Shaping a minibinder against SecB

A phenylalanine, next to a proline in one of the target's helices, sits at the heart of this site on SecB, the protein-export chaperone of Acinetobacter. All structures and binding effects here are inferred by computation, not observed.

Target sequence: MNIQLTSTKTLFLKVQPPQDDSIEQEEKFSFDYQVEYPESIKNKFIIVIKSLIEHKSGYHLDTIFLAEFKIDSDINDEFKSSKFPFVNAPAIAYPFFRTFIASTLVNCGLEVMYLPSVNFEAMYKKKKENSV

Starting minibinder, 94 residues: GLDDQLEALIQALLAGEDVDKDEILDLLEEYGDEYDDALAIIYSLHQWKNLDDDDEEEAEERRNLRRNILRHAKVYAEEDDEDFEAVYNYVAAN

Predicted structure:
Amino acid sequence: MNIQLTSTKTLFLKVQPPQDDSIEQEEKFSFDYQVEYPESIKNKFIIVIKSLIEHKSGYHLDTIFLAEFKIDSDINDEFKSSKFPFVNAPAIAYPFFRTFIASTLVNCGLEVMYLPSVNFEAMYKKKKENSV
Amino acid sequence: GLDDQLEALIQALLAGEDVDKDEILDLLEEYGDEYDDALAIIYSLHQWKNLDDDDEEEAEERRNLRRNILRHAKVYAEEDDEDFEAVYNYVAAN
């Protein structure tokens, strides 16, 4: 199975400064992702990353980041239940999301923050165990 | 070590050498949480070099990947990473 990243885009980006000039805060990062299958295109799927980032300056970033992939055949139920959309594709997409956030912070005049590594196989395995 | 292997893959791609995509995907699966930034650029650079500018759909994909590669490589080139700087300069010139 050959999955190919074809494009990325940001669907939503909110950069919100702190309410007060005050206090350095603890950095926090949370995200979730999902797989979407557009009905109009039979060989493509989208990894949707939704995240909230709390920068130590007090800025918050709220994002929806899309990574479009194609495969060399029509997507079927076997593919949809496989590891490819849940492990391989998000693993390819995530480094591009990390550098998008890093670049955005710099463009906002903020100290860069590099998002941590994610083990997507471990996440997939846990979701599978919890769904039993 | 693996750092030297990934550097060699980058240099091979910049020199126009043929690199096996399945080998890149295997490395992504095995080392993708530890070396994900380098492997993402190697994967995307390989794909970008193999897209056909004469095909309208592939030309659009090539432009999208070029933008992604440049954005990604620039972040680390600005941190003085020589490999990402070389990728950035190569892709920007082509």

That phenylalanine is target F96. The binder's second and third helices lie across it and its neighbors I92, P95, R98 and T99, reaching a strand (I3 to T8) on one side and a loop (Y114 to N119) on the other. Each round makes replacements in the reference, the best binder so far.

What does Y76->L do in the binder's third helix?

Prediction: the modelled interaction gets much weaker. The tyrosine packs against target T99 and Y114, whereas leucine only grazes T99. Small gains elsewhere do not compensate, suggesting that the ring's reach matters more than hydrophobicity alone.

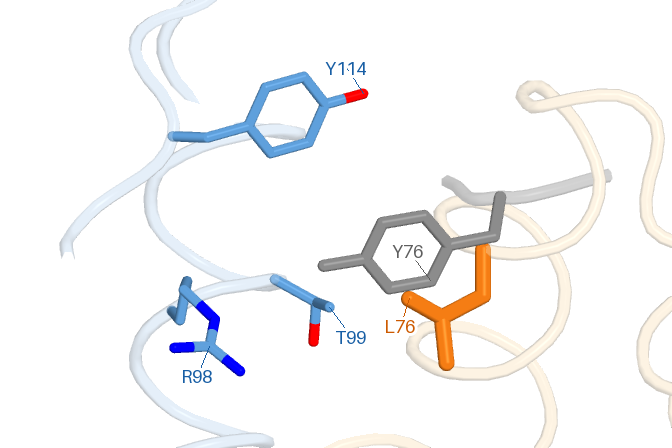
Y76->L beside target R98, T99 and Y114, with the old side chain gray, the new one orange and target residues blue. Throughout, dashed lines are the polar contacts of just the one model drawn; some don't hold up in repeat predictions, and the text doesn't count them.

How does D36->L + D37->E + N68->V fare?

Prediction: binding is expected to fall sharply, and the binder cannot be placed reliably. In the reference, both second-helix aspartates form salt bridges with target R98, while binder N68 hydrogen-bonds to target T8. Removing one charge and moving the other may disrupt the pairing with the arginine, but the three effects cannot be separated.

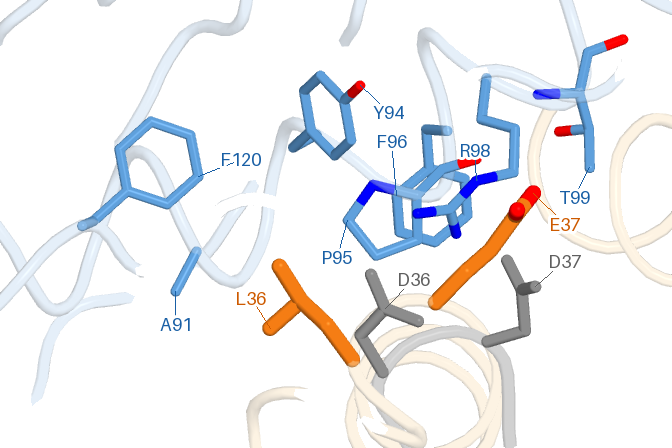
D36->L + D37->E, overlaid on the reference pose, near target P95, F96 and R98.

What follows from H72->A, in the third helix?

Prediction: this replacement is predicted to diminish binding. Histidine lies against target P95, F96 and T99 and hydrogen-bonds to T99. Alanine still touches F96 and T99 but gives up the proline and the bond. A ring that both packs and bonds seems to suit this partly polar spot.

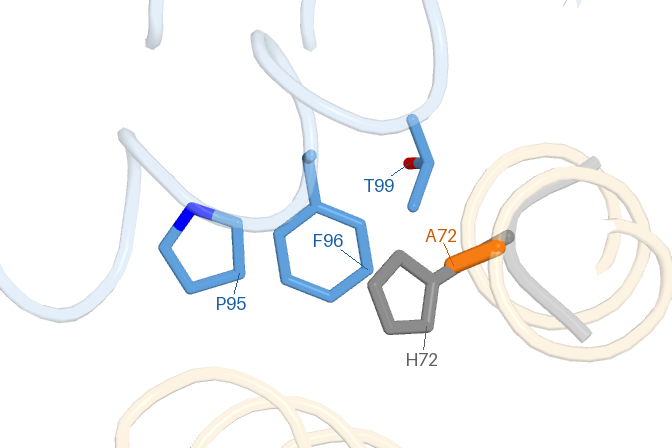
H72->A with target P95, F96 and T99.

What about N68->I, one helical turn earlier?

Prediction: the modelled interaction gets stronger. Asparagine hydrogen-bonds to target T8 and touches T8 and F96. Isoleucine forfeits the bond but extends the packing to target L5 and S7, and binder N64 gains a hydrogen bond to the backbone of target T6. Filling the greasy space between L5 and F96 probably outweighs the lost bond. I68 enters the reference.

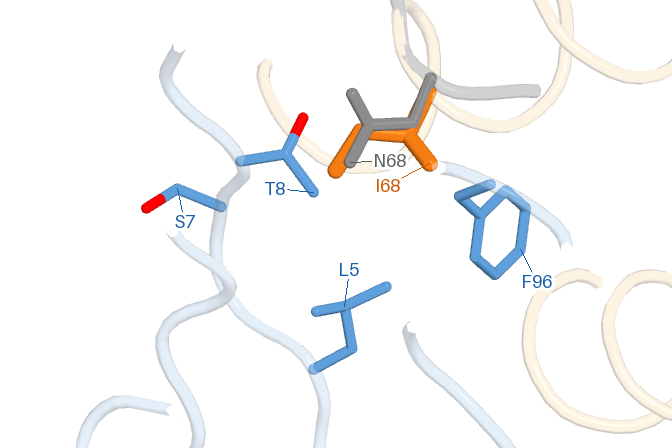
N68->I among target L5, S7, T8 and F96.

How does the third helix respond to N64->T + L65->F + E79->V?

Prediction: computed binding drops steeply. Threonine loses the bond to the target T6 backbone, phenylalanine adds T6 to leucine's contact with target L5, and valine abandons glutamate's hydrogen bond and packing with target Y114. The binder also shifts, breaking the salt bridge from its D37 to target R98. No single replacement can be blamed.

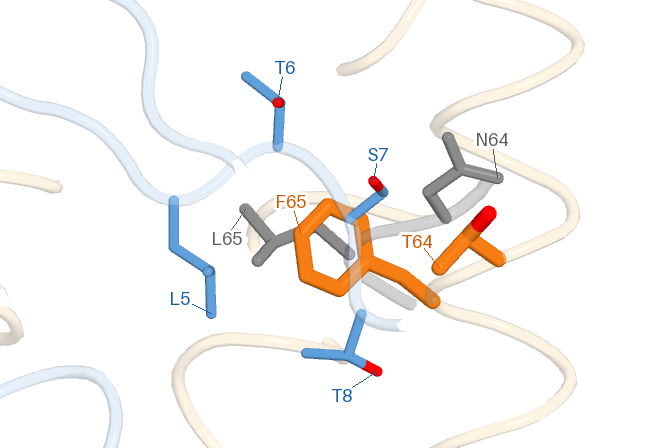
N64->T + L65->F along target L5, T6, S7 and T8.

What is the effect of S44->G + E57->L + E61->I?

Prediction: the set is predicted to diminish binding greatly. Glycine loses serine's faint contact with target L5 and F96 and may loosen the second helix. In the third, leucine only brushes target K70, and isoleucine keeps target T6 but loses the salt bridge to K70. Two oily side chains near the target's lysines may fit poorly, though their share is unknown.

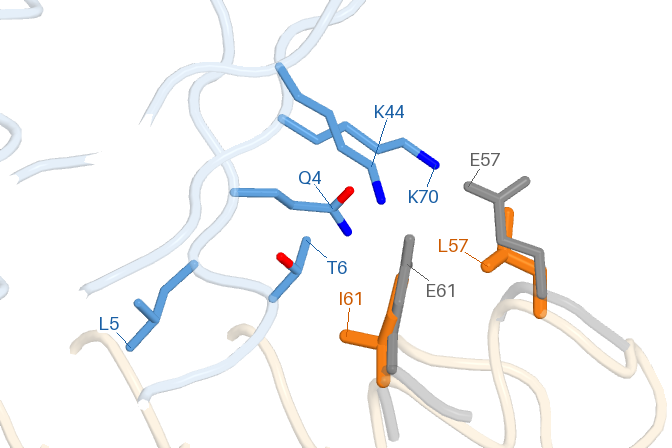
E57->L + E61->I near target T6, K44 and K70.

What does E61->Y do by itself?

Prediction: modelled binding stays about level, and the reference is retained. Tyrosine gives up the salt bridge but still lies against target T6 and K70, adding packing and a hydrogen bond with target K44. Negative charge appears dispensable here if other contacts make up for it.

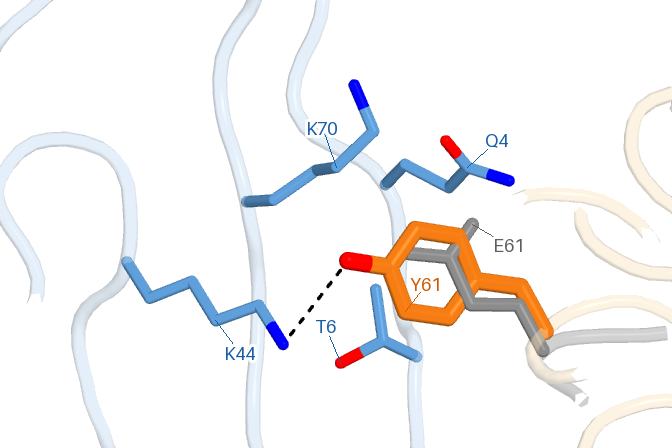
E61->Y with target Q4, T6, K44 and K70.

Where does L51->G + H72->K + E79->V lead?

Prediction: the modelled interaction gets far weaker, with no dependable placement. Binder L51, in a loop, only skims target Q4. H72, however, hydrogen-bonds to target T99 and the P95 backbone, and E79 to target Y114. Losing these two is a plausible cause, although the combination cannot prove it.

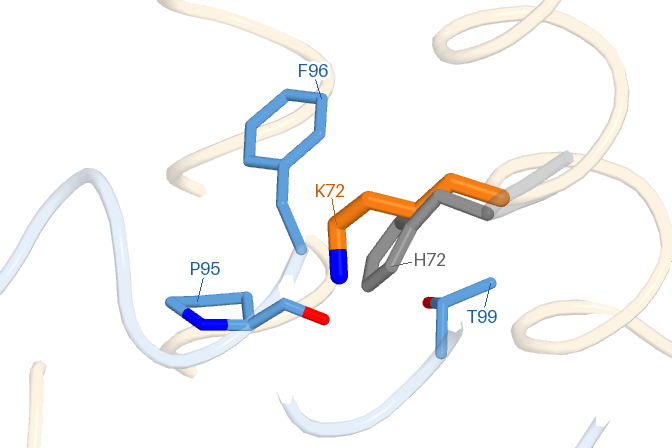
H72->K beside target P95, F96 and T99.

How does the second helix take D36->P?

Prediction: a large loss of binding is expected. Aspartate rests on target P95 and pairs with R98, while proline makes only glancing contact with target P95 and S117. Binder Y76 also loses target Y114. Proline removes the charge and can distort a helix, and either could be responsible.

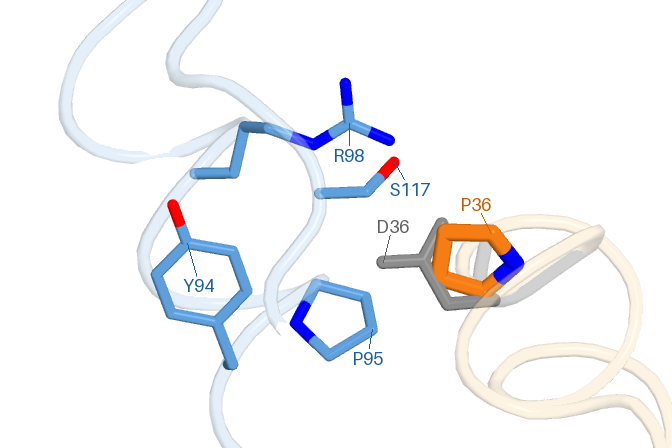
D36->P near target Y94, P95, R98 and S117.

What comes of E61->R + N64->Y + H72->F?

Prediction: computed binding is greatly diminished, and no reliable complex emerges. Arginine brings positive charge where glutamate pairs with target K70, tyrosine replaces the small amide bonded to the target T6 backbone, and phenylalanine cannot make histidine's hydrogen bonds. Each is a possible liability.

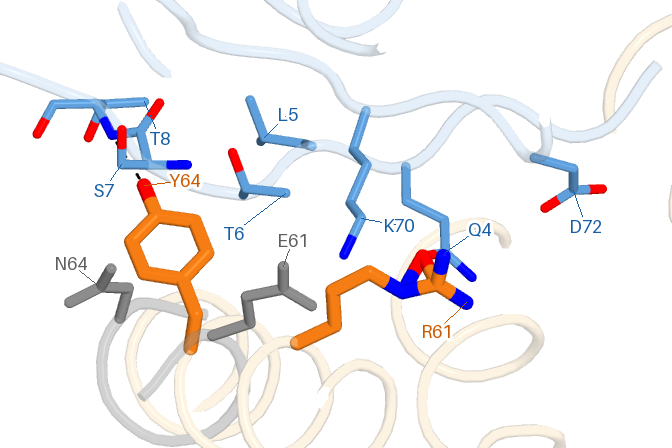
E61->R + N64->Y near target T6, S7 and K70.

What happens with S44->A, in the second helix?

Prediction: this replacement is predicted to boost binding. Serine scarcely reaches target L5 and F96, and alanine only grazes F96, so direct contact does not explain the gain. Elsewhere, binder Y43 and Q47 gain hydrogen bonds to the target L5 backbone, and binder E57 pairs with target K70. Alanine favors helices and may settle this segment against the strand. A44 joins I68 in the reference.

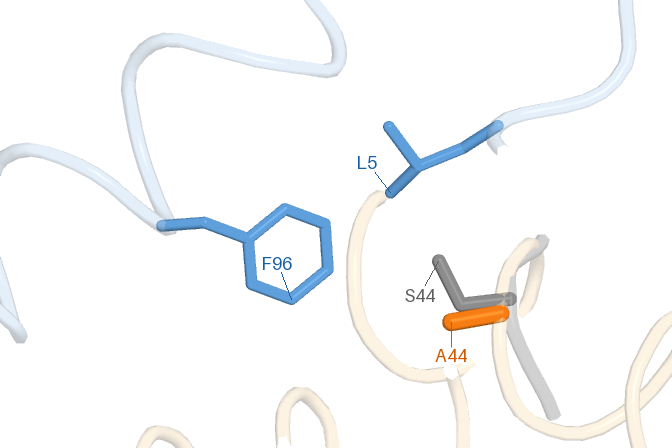
S44->A with target L5 and F96.

How does G1->S + Y43->F + L51->E compare?

Prediction: the modelled interaction gets stronger. Phenylalanine drops tyrosine's hydrogen bonds to the target I3 and L5 backbone and packs on target I3 and I92, a hydrophobic pair suited to a plain ring. Binder K21 now bonds to the I3 backbone, and binder E57 and E61 form salt bridges with target K44, E57 leaving K70. Binder S1 has no lasting contact, and E51 just brushes target Q4. All three replacements are carried forward, with the credit undivided.

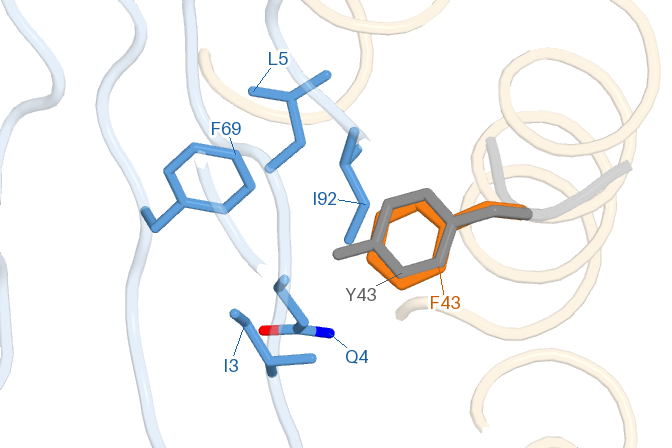
Y43->F among target I3, Q4, L5, F69 and I92.

What does E29->G + E79->L + D83->K bring?

Prediction: expected binding falls a long way, and the binder's position becomes uncertain. Glycine removes the salt bridge from binder E29 to target K83, and leucine cannot hydrogen-bond to target Y114. Binder D83, in the fourth helix, has no consistent target contact to lose.

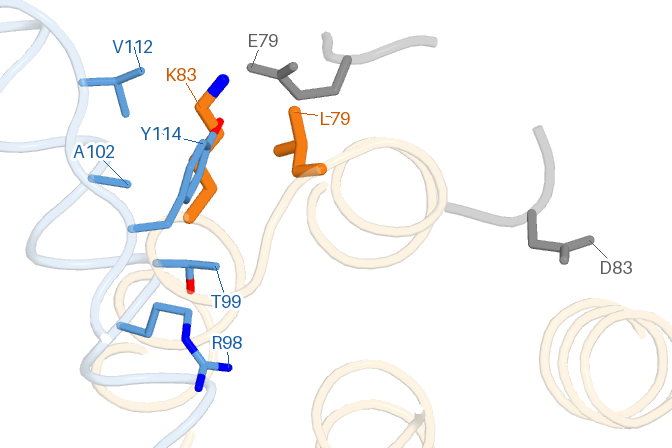
E79->L + D83->K, overlaid on the reference pose, near target A102, V112 and Y114.

And E79->L alone?

Prediction: the modelled interaction gets far weaker, again without a trustworthy placement. This replacement is therefore enough to account for the previous round. Glutamate both touches target Y114 and hydrogen-bonds to it, and a purely hydrophobic side chain apparently cannot stand in. The two earlier rounds containing E79->V fit this reading.

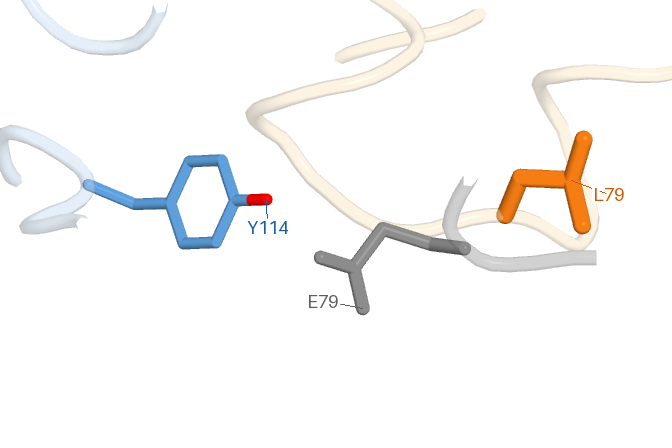
E79->L, overlaid on the reference pose, beside target Y114.

What does K21->Q change in the second helix?

Prediction: computed binding is essentially unchanged, so K21 stays. Glutamine preserves the hydrogen bonds to target N2 and the I3 backbone and adds packing on I3. The position seems to work through hydrogen bonding without needing a positive charge.

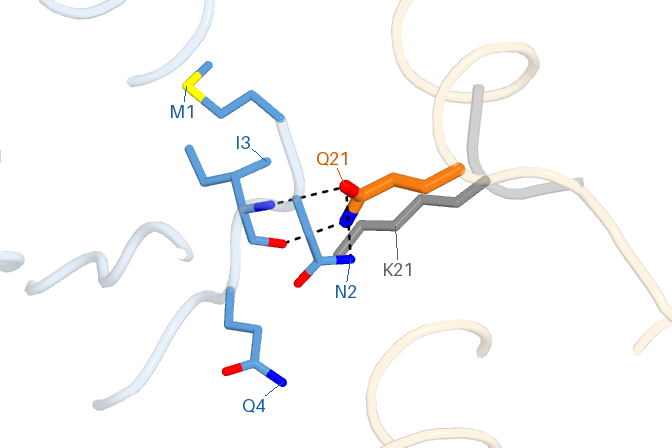
K21->Q with target M1, N2, I3 and Q4.

What results from F43->Y + I68->M + Y76->H?

Prediction: together they are predicted to diminish binding heavily. Tyrosine regains a bond to the target I3 backbone, and methionine touches the same target residues as isoleucine. Histidine keeps target T99 but loses Y114, and binder E79 loses Y114 as well. That echoes Y76->L and makes position 76 a suspect, without isolating it.

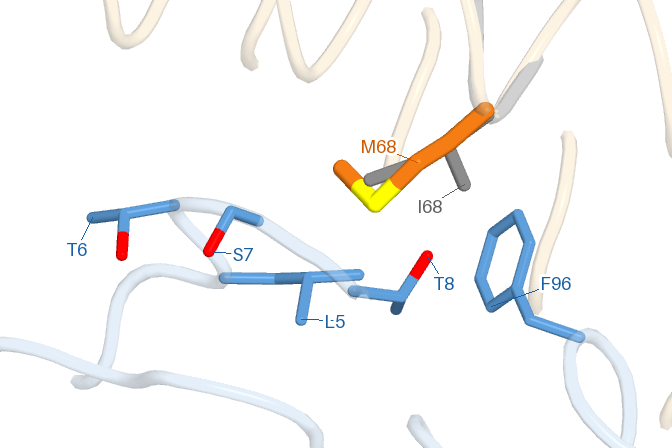
I68->M among target L5, T6, S7, T8 and F96.

The best design overall carries G1->S + Y43->F + S44->A + L51->E + N68->I. It is predicted to bind far better than the start, with a confidently modelled interface.

Final sequence: SLDDQLEALIQALLAGEDVDKDEILDLLEEYGDEYDDALAIIFALHQWKNEDDDDEEEAEERRNLRRIILRHAKVYAEEDDEDFEAVYNYVAAN

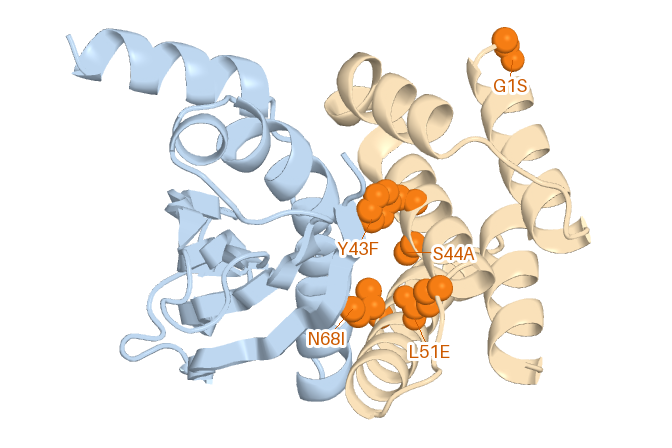
The whole final complex, with the target pale blue, the binder pale orange and side chains that differ from the start as orange spheres.

For this target, the predictions favor a hydrophobic center with polar anchors around it. At the center, they favor binder I68 between target L5 and F96, a small, helix-friendly alanine at 44, and histidine at 72 to pack and bond by target P95 and T99. Binder F43 fits against target I3 and I92, though its benefit is seen only in combination.

Around that center, they favor binder Y76 and E79 holding target Y114, and aspartates at 36 and 37 facing target R98. Binder Q47 and N64 supply hydrogen bonds to the target strand's backbone. There is some freedom at binder 21, which accepts lysine or glutamine, and at 61, where glutamate or tyrosine can engage the target's lysines. The predictions argue against proline at 36, alanine at 72 and leucine at 76 or 79, and call for caution whenever several polar contacts are removed at once.